Mutating a nanobody against an anti-sigma factor antagonist

The target is an anti-sigma factor antagonist from Planctomycetia.

Target sequence: MAERQRIAVQIIGEMAVVRFADKKIIDSSNIEDMGDEMLSIVTGDHIKHVLLNFDGVEFMSSAALNKLINMDREVKKVGGVLRLCNLRAEILEVFTLTRLNRVFDIRKTESEALKAFGVTV

Starting nanobody, numbered sequentially rather than by an antibody scheme: QVQLQESGGGLVQPGGSLRLSCAASGRTSSDGIYSWFRQAPGKEREFVAVAFWGVGFTFYADSVQGRFTVSRDDAKNTVYLQMNSLKPEDTAVYYCAILGLDESDRWKFYWGQGTQVTVSA

Predicted complex (target, then binder):
């Protein structure tokens, strides 16, 4: 895949900010592409500090959650940090029920997440 | 739609073991998220364990860590909860749940009917 279709990536210094094209992350083909595109930030761009910004994402399936878990594993393998932000309340509730809130470093807003990475405005 | 049927509950002495089964019907093989919860009389339903089938990730409540193990049999479309070193505090109705979608594309846990586990001398 020469061009990313499921995510948009913004490079800020030595980290990446990821935004999602889909409001509902449910289509299995799109979820596979999204997973591959996220991993390419680490494997292709050699960036190990990643922020996933879920602004505009209304829902995601269990397959999408699995891709996030795998992304976290791969970022940790290279000594990086993955953070999530802007999870709407309904999604955050599912993270709490499934204990993903204890797996991921979740910040409320992009500004708060960027501060945690040491990025200032 | 998914229907879940738990089995394997019963009366056991402290220090004993039980294996609970959760059989899913109306489903093909999937990367679904299976969880175990329990509810003791007069208490709220509490988390026991979760398995993210597609990525081999499991997470346990602190109170059962090291004593309970989740496993599955893909051929039978069945998830198991192996409970060892049982304590009176483990007495509860145990529920299997799978994270799915309702008719409005919102997350919903689909629950089994529950199976009683009683740990007493």
């Amino acid at each position: 895949m020469a061009e990313r279709q499921r995510i948009a990536v913004q490079i800020i210094g030595e980290m990446a900010v990821v935004r999602f094209a889909d409001k509902k992350i449910i289509d299995s083909s799109n979820i596979e592409d999204m997973g591959d595109e996220m991993l390419s930030i680490v494997t292709g761009d050699h960036i190990k500090h990643v922020l996933l910004n879920f602004d505009g994402v209304e829902f995601m399936s269990s397959a999408a959650l699995n891709k996030l878990i795998n992304m976290d594993r791969e970022v940790k393998k290279v000594g990086g940090v993955l953070r999530l932000c802007n999870l709407r309340a309904e999604i955050l509730e599912v993270f709490t029920l499934t204990r993903l809130n204890r797996v991921f470093d979740i910040r409320k807003t992009e500004s708060e997440a960027l501060k945690a990475f040491g990025v200032t405005v | 739609q998914v229907q879940l049927q738990e089995s394997g509950g019963g009366l056991v002495q402290p220090g004993g073991s039980l294996r609970l089964s959760c059989a899913a019907s109306g489903r093909t093989s999937s990367d679904g998220i299976y969880s175990w919860f329990r509810q003791a009389p007069g208490k709220e339903r509490e988390f026991v364990a979760v398995a993210f089938w597609g990525v081999g990730f499991t997470f346990y409540a602190d109170s059962v860590q090291g004593r309970f193990t989740v496993s599955r049999d893909d051929a039978k479309n069945t998830v198991y909860l192996q409970m060892n070193s049982l304590k009176p505090e483990d007495t509860a109705v145990y529920y299997c749940a799978i994270l799915g979608l309702d008719e409005s594309d919102r997350w919903k846990f689909y629950w089994g009917q529950g199976t009683q586990v009683t740990v007493s001398a």

All the structures and binding effects here are computed predictions, and nothing has been measured.

The first design mutates D to Y at position 105, in CDR3, and predicted affinity increases. The aspartate only grazes the target's K24 and F59, whereas the tyrosine rests against I26 and F59. Those are hydrophobic loop residues, so an aromatic ring probably suits them better than a short, charged side chain. This design becomes the parent, the one that further mutations are built on.

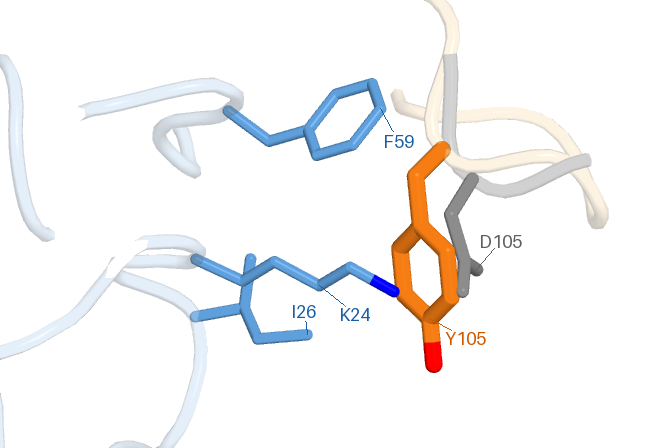
D to Y at position 105, with the old side chain in gray, the new one in orange, and target residues K24, I26 and F59 in blue. Here and below, any dashes link polar atoms that lie close in one sampled model; the text follows the consensus of the predictions, so the two can differ.

With F to G at position 57, in CDR2, predicted affinity decreases. The phenylalanine lies against the target's I69 and V103, while glycine has no side chain to reach them and keeps only a faint contact with R73. The binder's V55 also comes away from target N66 and I69. New contacts form elsewhere, but apparently they do not make up for uncovering this hydrophobic patch. The parent keeps F57.

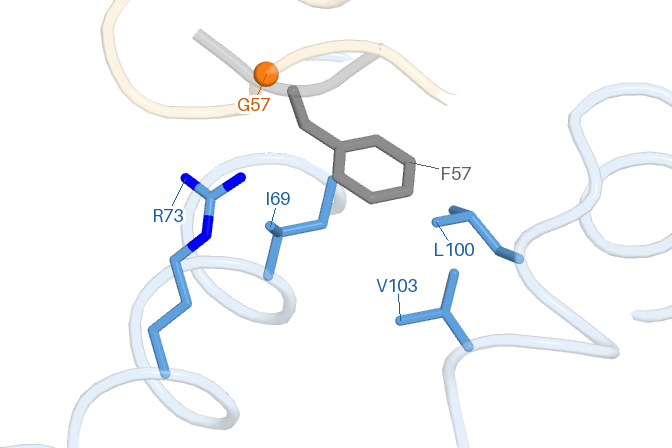
F to G at position 57, with target residues I69, R73, L100 and V103.

Changing G to A at position 32, in CDR1, increases predicted affinity. The glycine has no lasting contact and the alanine merely brushes target S62, so direct contact explains little. Its binder neighbor D31, however, gains contact with target A63 and a side-chain hydrogen bond to N66, and binder F52 reaches target L65. Alanine is less flexible than glycine and may steady the loop in a useful shape. A32 is carried forward.

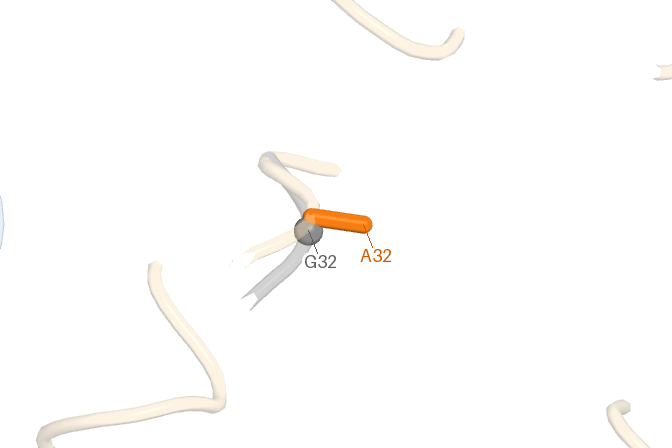
G to A at position 32, with no target residue near enough to draw.

Next is W to I at position 107, in CDR3, and predicted affinity decreases. The tryptophan spans the target's S61, S62, L65 and V94 and donates a hydrogen bond to the backbone of M60. Isoleucine reaches just M60 and V94, and its side chain cannot form that bond. Being hydrophobic seems insufficient here without the breadth or the donor of the indole ring, and W107 stays.

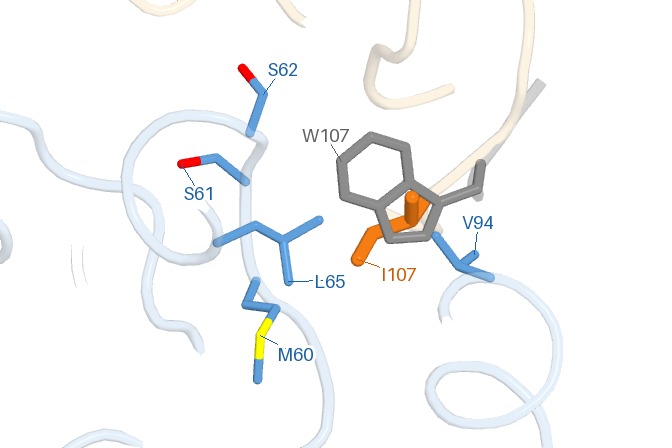
W to I at position 107, among target residues M60, S61, S62, L65 and V94.

Mutating S to Q at position 104, also in CDR3, leaves predicted affinity about the same. Both residues only skim the target's F59, so the longer side chain finds nothing new to hold. The parent is unchanged.

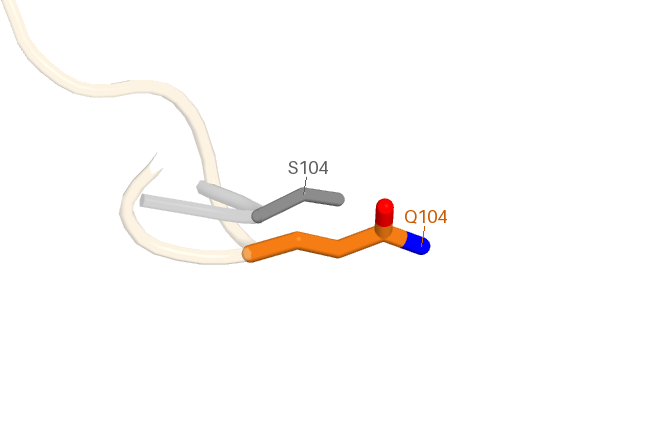
S to Q at position 104, with no target residue close enough to show.

Predicted affinity increases with F to Y at position 57. The ring keeps its contacts with target I69 and V103 and adds L100, while the new hydroxyl hydrogen bonds to the backbone of T98 and R99. Elsewhere, binder V50 meets target T98 and binder L99 meets target L97. Burying a hydroxyl is usually costly unless it finds a partner, and here the target backbone appears well placed to supply one. Y57 joins the parent.

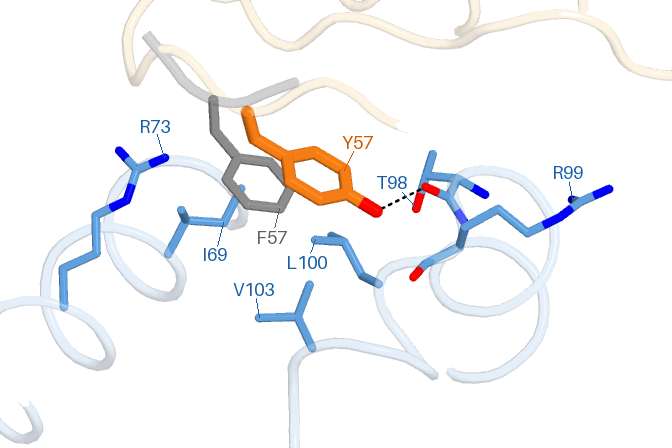
F to Y at position 57, with target residues I69, T98, R99, L100 and V103.

The next design has Y to K at position 57, and predicted affinity decreases sharply. Lysine still lies along target I69, but the contacts with L100 and V103 disappear, as do the backbone hydrogen bonds. A flexible, charged chain is probably a poor substitute for a ring on this largely nonpolar surface. The mutation is dropped.

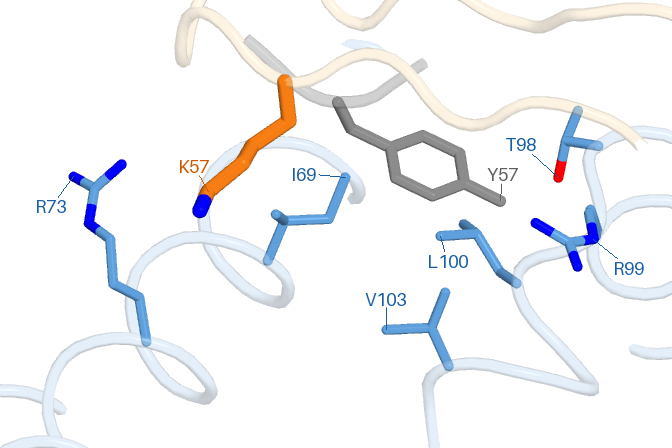
Y to K at position 57, with target residues I69, R73, T98, R99, L100 and V103.

For F to W at position 52, in CDR2, the result is a large decrease in predicted affinity. The phenylalanine sits among the target's L65, I69, T98 and L100. Tryptophan keeps L65 and I69 but trades T98 and L100 for the polar S62 and N66. The likely reading is that the larger ring does not fit the same hollow and shifts toward its edge. The parent retains F52.

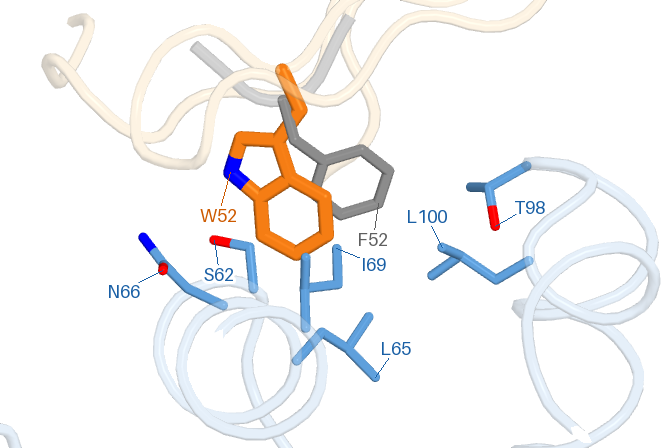
F to W at position 52, among target residues S62, L65, N66, I69, T98 and L100.

Combining Y to K at position 57 with R to K at position 106, in CDR3, greatly decreases predicted affinity. K57 now hardly reaches target I69, and the tyrosine's other interactions are gone. At position 106, only a marginal contact with target E90 is lost. Since K57 alone already gives a large decrease, it probably accounts for most of this one, and the effect of K106 remains unclear. Neither is kept.

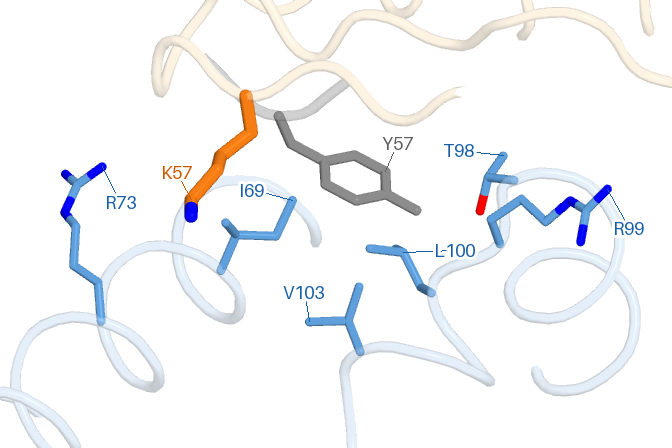
Y to K at position 57 in the design that also has K106, with target residues including I69, L100 and V103.

After D to E at position 31, in CDR1, predicted affinity is essentially unchanged. Both residues touch target A63 and use their backbone to hydrogen bond to S62. Glutamate loses the side-chain bond to target N66, which suggests that this bond contributes little by itself. D31 remains in the parent.

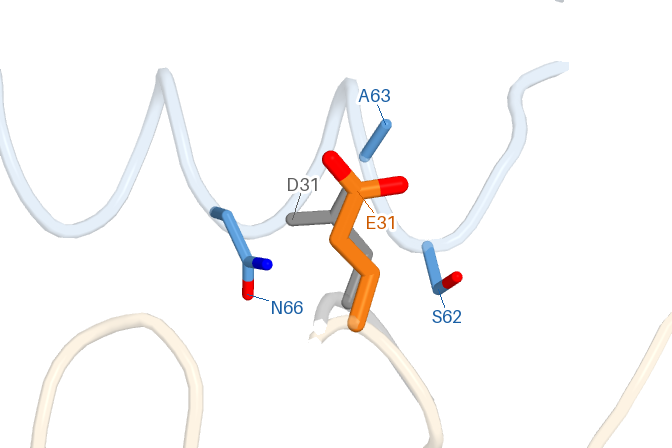
D to E at position 31, beside target residues S62, A63 and N66.

A design with Y to R at position 57 and E to D at position 103, in CDR3, shows a steep decrease in predicted affinity. Arginine touches target I69 and R73 but gives up L100, V103 and the backbone bonds. It also brings its positive charge close to that of R73, which probably adds repulsion. Position 103 has no steady target contact with either residue, so position 57 is the likelier cause. A new salt bridge from binder D62 to target R99 does not rescue the design, and the parent stands.

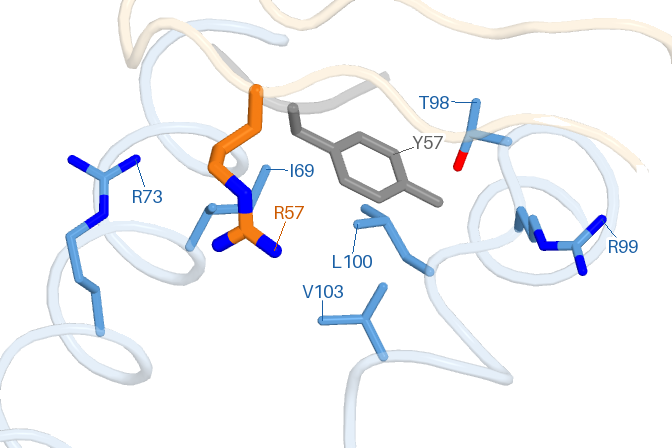
Y to R at position 57, with target residues I69, R73, L100 and V103.

When D to T at position 31 is paired with G to Q at position 56, in CDR2, predicted affinity decreases. Threonine keeps the contact with target A63 and engages S62 more fully, but loses the bond to N66. The glycine's backbone hydrogen bonds to target R73, which glutamine only brushes, and the adjacent binder Y57 slips off target L100. Replacing the glycine may distort CDR2, although this design cannot separate the two mutations. Both are discarded.

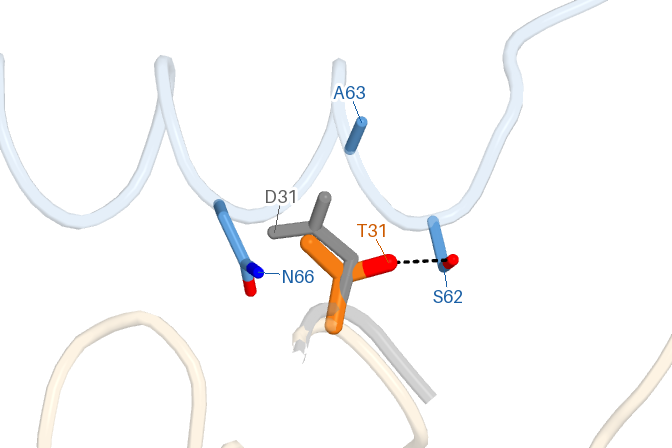
D to T at position 31, beside target residues S62, A63 and N66.

Predicted affinity holds steady with S to T at position 104. Like serine and glutamine, threonine makes only glancing contact with target F59, consistent with a tolerant position at the rim of the interface. The parent keeps its serine.

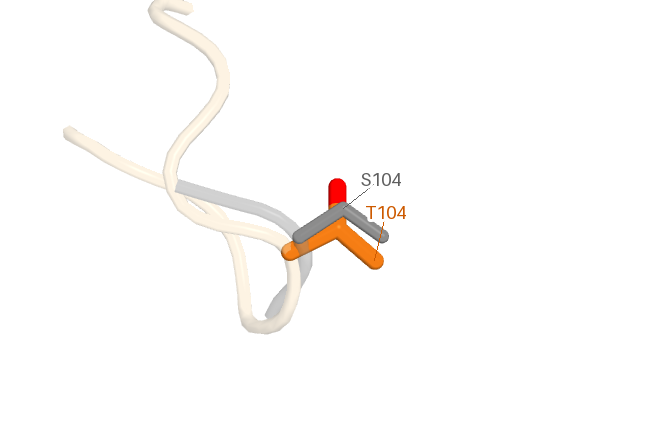
S to T at position 104, with no target residue within drawing range.

Putting S to L at position 29, in CDR1, together with Y to K at position 57 decreases predicted affinity by a wide margin. Neither residue at position 29 settles against the target. Lysine again keeps only target I69, and binder F59 loses its contacts with target R99 and R102. The result resembles K57 alone, so the lost tyrosine is the probable cause. Neither mutation is carried forward.

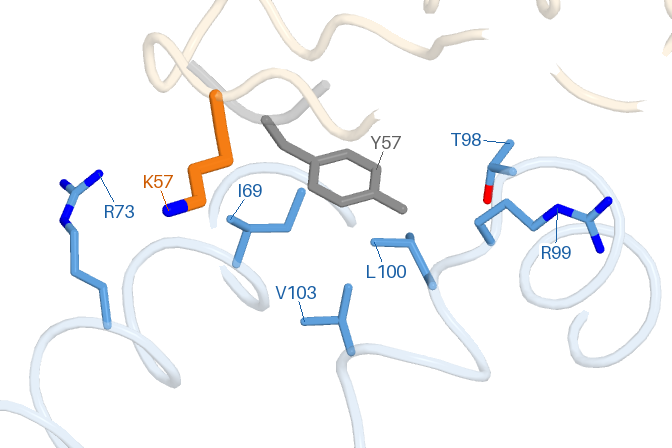
Y to K at position 57 in the design that also has L29, with target residues including I69, T98 and R99.

With V to T at position 55 and F to Y at position 59, both in CDR2, predicted affinity increases. Threonine is close to valine in shape and preserves the contacts with target N66 and I69 and the backbone bond to R73. It adds hydrogen bonds to N66 from both its side chain and its backbone. The tyrosine stays against target R99 and R102 and adds a hydrogen bond to R102. Each mutation offers a hydroxyl to a polar neighbor without giving up existing contacts, so either could be responsible. This design becomes the parent.

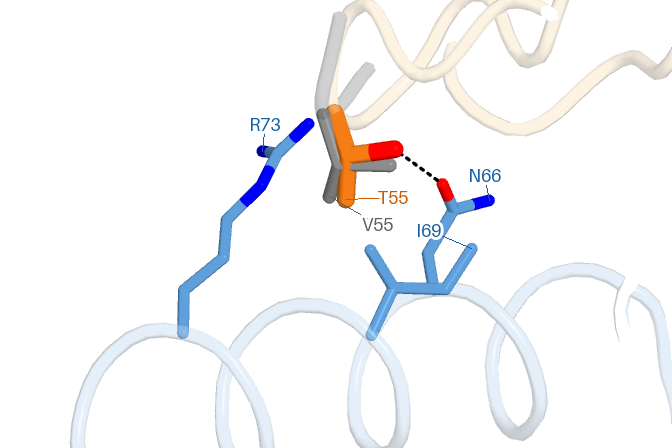
V to T at position 55, with target residues N66, I69 and R73.

Reverting Y to F at position 59 makes no appreciable difference to predicted affinity. The ring still rests on target R99 and R102, and only the hydrogen bond to R102 goes. Because T55 is still present, this points to the threonine as the main source of the preceding gain. The parent stays as it is, with Y59.

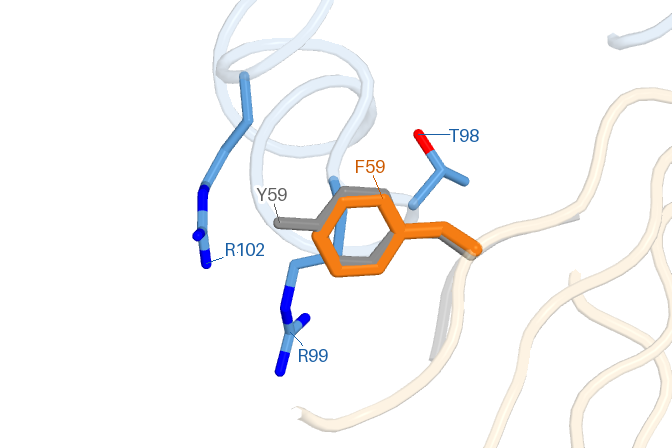
Y to F at position 59, with target residues T98, R99 and R102.

The best design overall carries G to A at position 32, V to T at position 55, F to Y at positions 57 and 59, and D to Y at position 105. Its predicted affinity is far higher than that of the starting nanobody, and its interface is modelled with confidence.

Final sequence: QVQLQESGGGLVQPGGSLRLSCAASGRTSSDAIYSWFRQAPGKEREFVAVAFWGTGYTYYADSVQGRFTVSRDDAKNTVYLQMNSLKPEDTAVYYCAILGLDESYRWKFYWGQGTQVTVSA

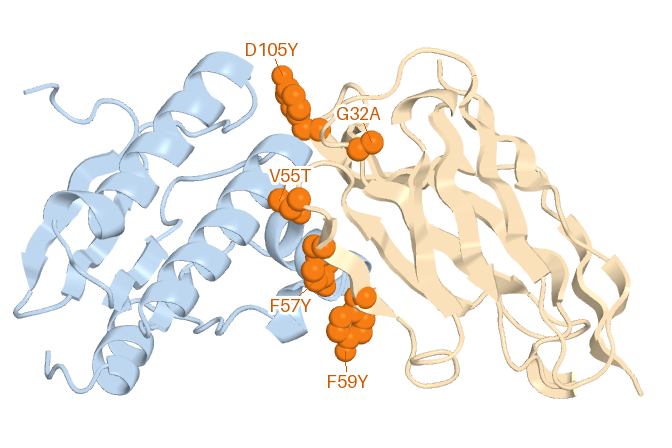
The whole final complex, with the target in pale blue, the binder in pale orange, and the side chains that differ from the start as orange spheres.

For this target, the predictions favor aromatic side chains of the right size over the hydrophobic surface formed by L65, I69, V94, L100 and V103. Binder position 57 does best with tyrosine, which covers nonpolar residues while bonding to the target backbone at T98 and R99. Position 52 prefers phenylalanine to the bulkier tryptophan, whereas position 107 prefers tryptophan to the smaller isoleucine. Tyrosine at position 105 extends the interface to the target's I26 and F59.

Around that core, the predictions favor alanine at binder position 32 and threonine at position 55, where a hydroxyl can reach target N66. Position 59 accepts either phenylalanine or tyrosine, position 31 accepts either acidic residue, and position 104 tolerates the polar residues tried. Glycine is the cautious choice at position 56, though its replacement is never tested alone. The main things to avoid are losing the ring at position 57, especially to a positively charged residue near target R73, enlarging position 52, and shrinking position 107.